# Improving a nanobody against a molybdopterin synthase subunit, one replacement at a time

The target is the catalytic subunit of molybdopterin synthase from an unclassified member of the Desulfobacterales, an enzyme that helps build the molybdenum cofactor. The surface the binder covers combines two helical stretches, a strand and nearby loops. It is mixed in character: greasy side chains lie close to acidic and basic ones, so a binder has to satisfy both.

The binder is a nanobody, a single antibody domain that reaches its target mainly through three loops, CDR1, CDR2 and CDR3. Both chains are numbered sequentially as shown, not by an antibody scheme.

Target sequence: MDPASMIHAIKQDPRYPECGMILCHNGVVRGRSLSGRPVSALDVKVDRNRLEDILAEQRQRPGIIDIIADIREGLLQQGEDIMVVVIAGSTRKKALPVLSEVIDRIKKEVVNETEYFG
Starting binder sequence: EVQLVESGGGLVEAGGSLRLSCVASGLTDSISAMAWFRQVPGQEREFVSHISRRGTYTYYADSVKGRFTISRDNAKNAMYLQMNELKPDDTAVYYCAASVVPGRGLSLSFLYSFWGQGTQVTVSS

Structure prediction before any mutation:
């Protein structure tokens, strides 16, 4: 599901009047690893139960209306989307730290990535 | 792919009760939220209720709150809708829906990737 569709879903939610901002993270397969090696593909495995637990926990933080996430699984080519995470929040001050933590926890605890080079 | 099959529809008198069931098959590990929608011919599909993957979060349209109860049994890959105090206005085709996208209380049909064929509920006065 693309970022525009997920943002549209937030705007149609009955809770939207409480929303002061929508934040979106769109992770994609880089052409080079963090060490600089050319990446040809990325294999992604997703722990769906852990994702649900993290999002449920983070939704309880002050000023968070909802968090929705779509993470692709399987073999992805350079330039393809890995994930889209959207946060609806009351203010920027409350929502930005939550997005940062959600992404960090997804990368550490939810996804397992294997890079293929050359 | 996921297949959803509804059952339990029928004719019931106003004030009565009915229990709908939805059984999922196929690649069910990908399912996150499940929901019930309903549709009257000539009208847009209407959100009824939503339940999270673990069954711990539920959300109801105002028109059914207090009368309908959604539940889920992941061991059976099943979802249920207990409908009490039925009214003629509840007459519709009821659809089971499933999503791969976790969210809380989202009522938009395009968030749901898989749909059943529907089951008719008719409430007579």
């Amino acid at each position: 599901m693309d970022p525009a569709s997920m943002i549209h879903a937030i705007k149609q939610d009955p809770r939207y009047p409480e929303c002061g901002m929508i934040l979106c993270h769109n992770g994609v397969v880089r052409g080079r690893s963090l060490s600089g090696r050319p990446v040809s593909a990325l294999d992604v495995k997703v722990d769906r139960n852990r994702l649900e637990d993290i999002l449920a926990e983070q939704r309880q933080r002050p000023g968070i209306i909802d968090i929705i996430a779509d993470i692709r699984e399987g073999l992805l080519q350079q330039g393809e989307d890995i994930m889209v995470v959207v946060i609806a929040g009351s203010t920027r001050k409350k929502a930005l730290p939550v997005l940062s933590e959600v992404i960090d926890r997804i990368k550490k605890e939810v996804v397992n990535e294997t890079e293929y080079f050359g | 792919e996921v297949q959803l099959v509804e059952s339990g529809g029928g004719l019931v008198e106003a004030g009565g009760s009915l229990r709908l069931s939805c059984v999922a098959s196929g690649l069910t590990d990908s399912i996150s939220a499940m929901a019930w929608f309903r549709q009257v011919p000539g009208q847009e599909r209407e959100f009824v209720s939503h339940i999270s993957r673990r069954g711990t979060y539920t959300y109801y349209a105002d028109s059914v709150k207090g009368r309908f109860t959604i539940s889920r049994d992941n061991a059976k890959n099943a979802m249920y809708l207990q409908m009490n105090e039925l009214k003629p206005d509840d007459t519709a085709v009821y659809y089971c829906a499933a999503s791969v996208v976790p969210g809380r209380g989202l009522s938009l049909s395009f968030l749901y990737s898989f749909w059943g064929q529907g089951t008719q509920v008719t409430v007579s006065s």

Structures and outcomes alike are computed: each verdict comes from how a structure prediction model scores the interface, not from a laboratory assay.

In the starting model, CDR3 does much of the work. The binder's Phe110 and Leu111 lie against the target's Met1 and Ala9, with Phe110 also touching Ser5 and His8. Leu108 meets Ala9 and Gln12, Pro102 rests on Leu55, and Val101 on Ile68 and Asp70. Arg104 packs against Arg59 and hydrogen bonds with the backbone of Ile65, while its own backbone hydrogen bonds with Asp66. From CDR2, Arg53 contacts Arg48, Asn49 and Glu52, and Arg54 forms a salt bridge with Asp53. CDR1 contributes Ser32, hydrogen bonded to Glu52.

Each mutant below is built on the running best, which changes only when a mutant is predicted to beat it.

## CDR3 beside Ile68

The first mutant carries p.Leu106Glu, which is predicted to impair binding. Leu106 only grazes the target's Ile68 beforehand, and with Glu106 the model finds no placement it can trust. A likely reason is that a negative charge suits the neighbourhood of a greasy isoleucine poorly. The starting design remains the running best.

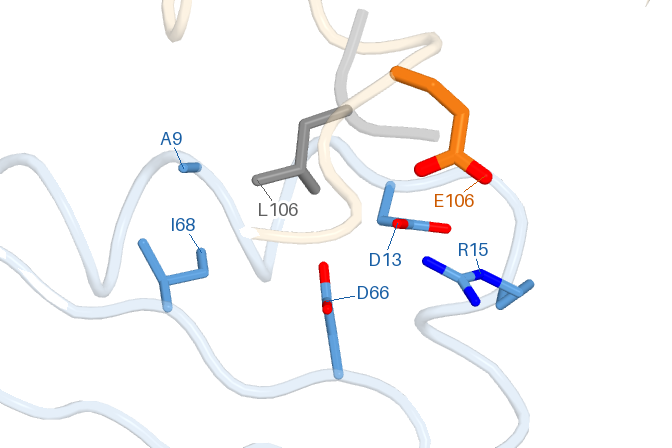
Close-up of p.Leu106Glu, with the old side chain in gray, the new one in orange and the target's Ala9, Asp13, Arg15, Asp66 and Ile68 in blue. The close-ups each come from a single predicted structure, whose polar contacts are dashed; a bond that most other predictions lack is treated as absent in the text.

The same position then receives the opposite charge, p.Leu106Arg. This replacement, too, is predicted to impair binding. The light touch on Ile68 gives way to an uncertain placement, so no new contacts can be read from it. As both signs of charge fail, the loss of a nonpolar side chain may matter more than the sign. The running best is unchanged.

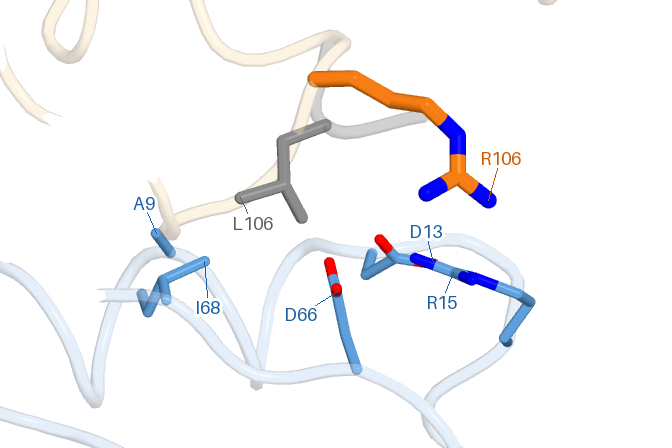
Close-up of p.Leu106Arg, the mutant laid onto the earlier design's pose, with the target's Ala9, Asp13, Arg15, Asp66 and Ile68.

## CDR1 beside Glu52

In CDR1, the replacement is p.Ser32Asp, and the prediction is again impaired binding. Ser32 hydrogen bonds with the target's Glu52 in the running best; with Asp32, the binding arrangement becomes unreliable. Placing one acid beside another probably brings repulsion. The mutant is set aside.

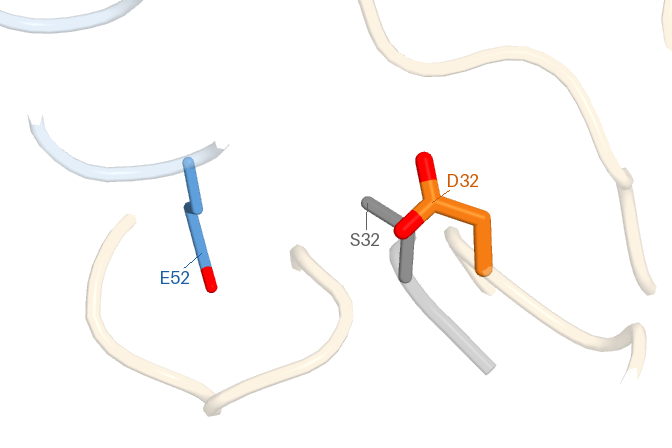
Close-up of p.Ser32Asp, with the target's Glu52.

p.Ser32Lys reverses that charge, yet it is also predicted to impair binding. Lysine could in principle attract Glu52, but the model does not place this mutant confidently either. Attraction alone is evidently not enough, and what serine offers to both comparisons is a small, uncharged polar group. Ser32 stays.

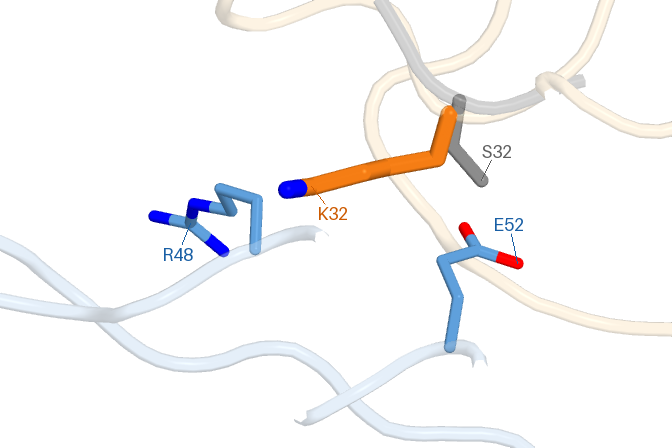
Close-up of p.Ser32Lys, the mutant laid onto the earlier design's pose, with the target's Arg48 and Glu52.

## CDR3 and CDR2 across the helices

p.Leu111Phe enlarges a greasy CDR3 side chain and is predicted to leave binding about the same. Phe111 keeps Leu111's contacts with the target's Met1 and Ala9 and adds Ile68. Elsewhere, the binder's Val101 gains Met1 while Phe110 loses His8. These gains and losses may roughly cancel. Without an improvement, the mutant is not carried forward.

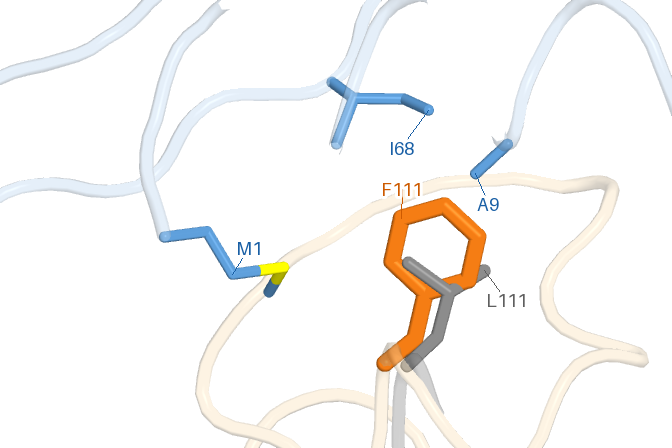
Close-up of p.Leu111Phe, with the target's Met1, Ala9 and Ile68.

Back at position 106, p.Leu106Lys is predicted to impair binding. Leu106's slight contact with Ile68 is replaced by a placement too uncertain to interpret. Lysine, like glutamate and arginine, brings a charge where leucine has none, which is the plainest shared explanation. Leu106 is retained.

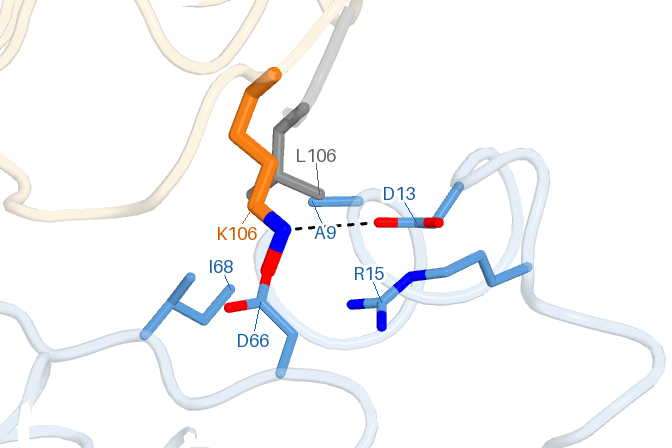
Close-up of p.Leu106Lys, with the target's Ala9, Asp13, Arg15, Asp66 and Ile68.

In CDR2, p.Arg54Tyr is the replacement, and it is predicted to impair binding. Arg54 forms a salt bridge with the target's Asp53; the tyrosine mutant has no dependable pose. Tyrosine is large but normally uncharged, so it cannot replace that ionic pairing, a probable cause of the loss. The running best still has Arg54.

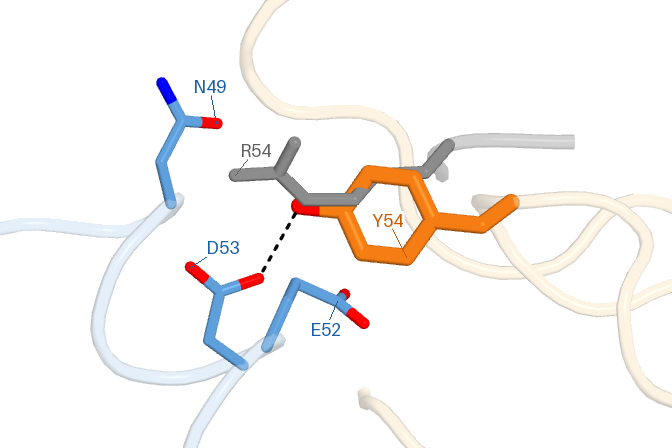
Close-up of p.Arg54Tyr, with the target's Asn49, Glu52 and Asp53.

## CDR3 from Val101 to Leu111

p.Gly105Tyr puts an aromatic side chain where there was none, and it is predicted to improve binding by a large margin. Gly105 merely brushes the target's Asp13 and Arg15, whereas Tyr105 packs against Gln12, Asp13 and Pro14. The added contact surface plausibly helps. This mutant becomes the running best.

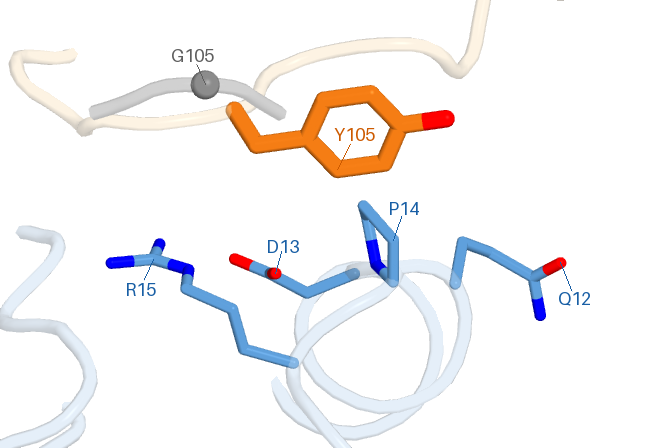
Close-up of p.Gly105Tyr, with the target's Gln12, Asp13, Pro14 and Arg15.

Next door, p.Arg104Phe is predicted to impair binding severely. In the running best, Arg104 packs against the target's Arg15, Arg59 and Asp66, and its backbone hydrogen bonds with Asp66, despite the like charge of Arg15 nearby. None of this can be confirmed for Phe104, whose pose is not reliable. Phenylalanine has bulk but lacks arginine's charged, hydrogen-bonding end group, which may be what is missed. Arg104 is kept.

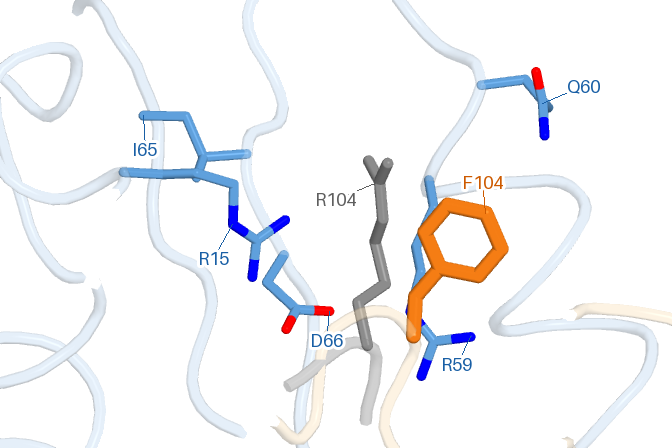
Close-up of p.Arg104Phe, with the target's Arg15, Arg59, Gln60, Ile65 and Asp66.

p.Pro102Val exchanges one nonpolar residue for another and is predicted to improve binding. Val102 preserves the packing on the target's Leu51 and Leu55, and a backbone-to-backbone hydrogen bond with Ala69 appears. Proline's backbone has less hydrogen-bonding capacity than valine's, so this new bond may explain the gain. Val102 joins Tyr105 in the running best.

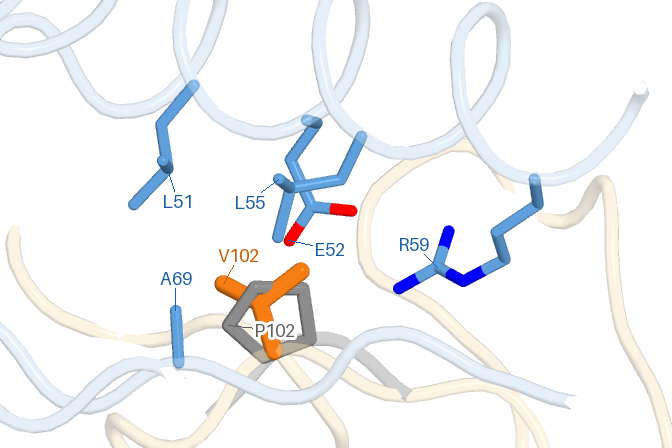
Close-up of p.Pro102Val, with the target's Leu51, Glu52, Leu55, Arg59 and Ala69.

With p.Val102Arg at the same site, the predicted effect is a large impairment. Val102's packing on Leu51 and Leu55 and its backbone bond with Ala69 have no trustworthy counterpart in the mutant. A long, charged side chain is probably a poor match for two leucines. Val102 remains.

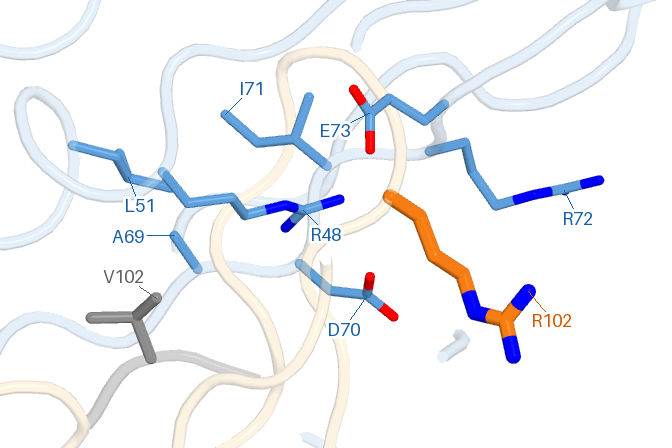
Close-up of p.Val102Arg, the mutant laid onto the earlier design's pose, with the target's Arg48, Leu51, Ala69, Asp70, Ile71, Arg72 and Glu73.

p.Val101Leu is a modest enlargement, and its predicted effect on binding is neutral. Val101 only skims the target's Ala69 and Asp70, while Leu101 packs against Met1, Met6, Ile68 and Asp70. The backbone of the binder's Asp29 also gains a hydrogen bond with Arg48. The contacts do not explain why these additions bring no benefit. Val101 stays in the running best.

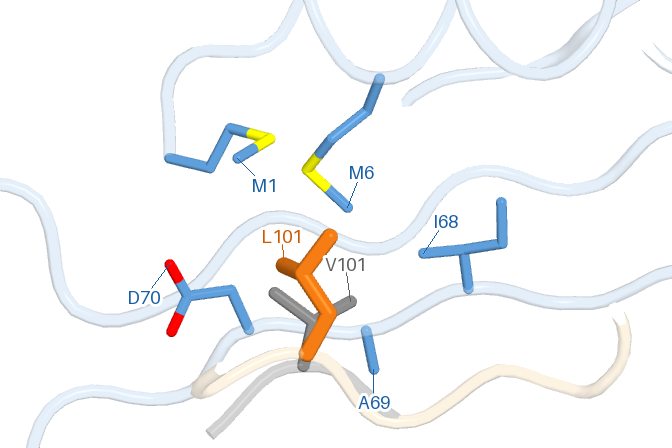
Close-up of p.Val101Leu, with the target's Met1, Met6, Ile68, Ala69 and Asp70.

At position 104, p.Arg104Lys keeps the positive charge, but it is predicted to impair binding strongly. Arg104 sits close to the like-charged Arg15 of the target, and Lys104 yields no dependable arrangement. Charge is therefore not sufficient; arginine's broader end group, absent from both lysine and phenylalanine, may be important. The running best does not change.

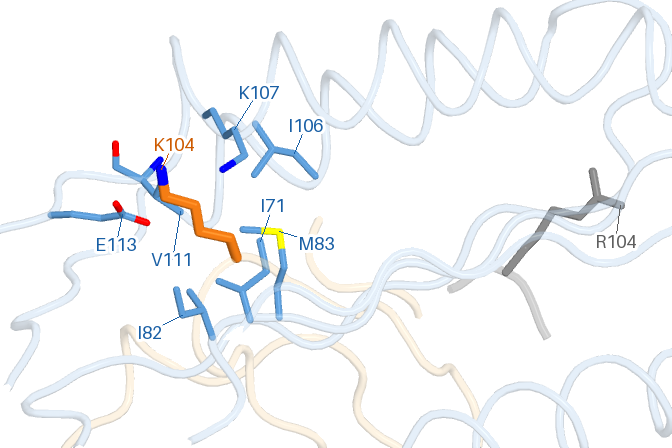
Close-up of p.Arg104Lys, the mutant laid onto the earlier design's pose, with the target's Ile71, Ile82, Met83, Ile106, Lys107, Val111 and Glu113.

p.Leu111Val trims a greasy side chain, and a large impairment of binding is predicted. Leu111 packs against the target's Ala9, but Val111 scarcely reaches it. The whole pose shifts, and the binder's Phe110 loses its contact with Ser5. Valine's shorter side chain may simply fill too little space. Leu111 is retained.

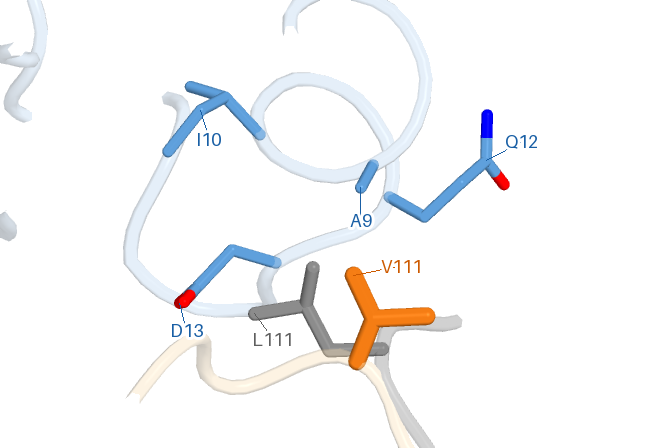
Close-up of p.Leu111Val, the old binder laid onto the new pose, with the target's Ala9, Ile10, Gln12 and Asp13.

p.Tyr105Ser replaces a large aromatic residue with a small polar one, and it is predicted to improve binding greatly. In the running best, Tyr105 packs only on the target's Pro14. Ser105 instead packs against Ile10 and Asp13, its side chain hydrogen bonds with Asp13 and Asp66, and its backbone also bonds with Asp66. Trading bulk for well-matched polarity is a reasonable explanation. The running best now carries Val102 and Ser105.

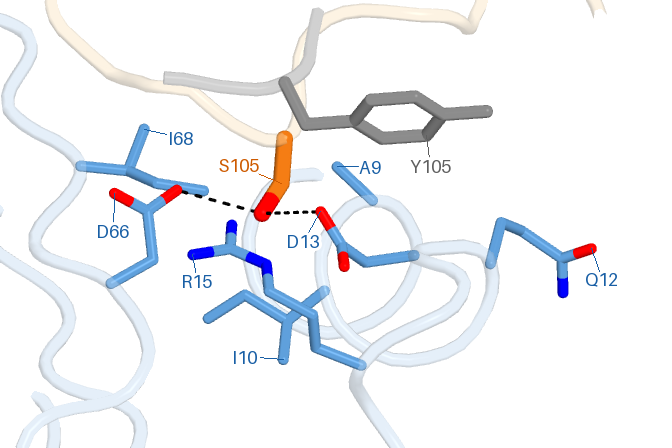
Close-up of p.Tyr105Ser, with the target's Ala9, Ile10, Gln12, Asp13, Arg15, Asp66 and Ile68.

p.Ser105Arg brings a long, positively charged side chain to that position and is predicted to impair binding severely. Serine's contacts with Ile10, Asp13 and Asp66 are not reproduced in any confident pose. Opposite charge might seem attractive beside two aspartates, so the contacts alone do not explain the size of this loss. Ser105 is kept.

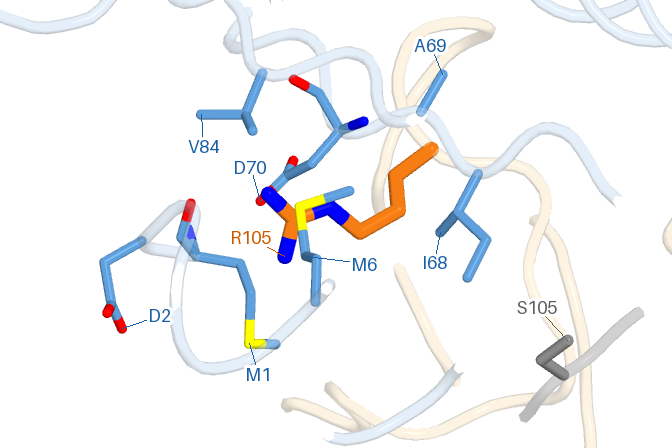
Close-up of p.Ser105Arg, the mutant laid onto the earlier design's pose, with the target's Met1, Asp2, Met6, Ile68, Ala69, Asp70 and Val84.

## The overall best design

The overall best is the mutant carrying p.Pro102Val and p.Gly105Ser relative to the start, the serine having been reached through tyrosine. It is predicted to bind far better than the starting design, and its modelled interface is confident.

Final binder sequence: EVQLVESGGGLVEAGGSLRLSCVASGLTDSISAMAWFRQVPGQEREFVSHISRRGTYTYYADSVKGRFTISRDNAKNAMYLQMNELKPDDTAVYYCAASVVVGRSLSLSFLYSFWGQGTQVTVSS

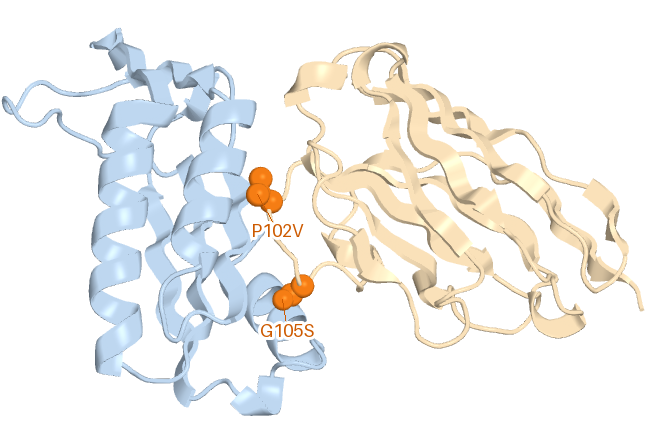
The whole final complex, with the target in pale blue, the binder in pale orange and the side chains that differ from the start as orange spheres.

## What this target wants from a binder

The predictions favor a CDR3 that combines nonpolar packing with precise polar contacts. At position 105, serine is best of those tried: it meets Asp13 and Asp66 of the target. Tyrosine improves on glycine but falls well short of serine, and arginine should be avoided. Serine was not compared directly with glycine in the same background.

At position 102, facing Leu51 and Leu55, valine is favored over proline, and a charged arginine is strongly disfavored. Position 111 needs enough greasy bulk to reach Ala9: leucine and phenylalanine perform alike, while valine appears too short. Position 101 tolerates valine or leucine, so more contacts there need not mean better predicted binding. Position 106 should not carry a charge; other nonpolar residues remain untested.

Arginine is the side chain to keep at 104, beside Arg59 and Asp66, since neither an aromatic ring nor a simple positive charge replaces it. In CDR2, Arg54 suits Asp53, though tyrosine is the only alternative examined. In CDR1, Ser32 is preferable to either charged replacement, although its bond with Glu52 is not among the final model's listed contacts.

Arg53, Leu108 and Phe110 also contact the target in the final model. They were never replaced, so their importance is inferred from contacts alone. The broad lesson is to match each small patch of this surface: nonpolar side chains over the leucines and Ala9, arginine opposite Asp53, and a compact polar residue between Asp13 and Asp66.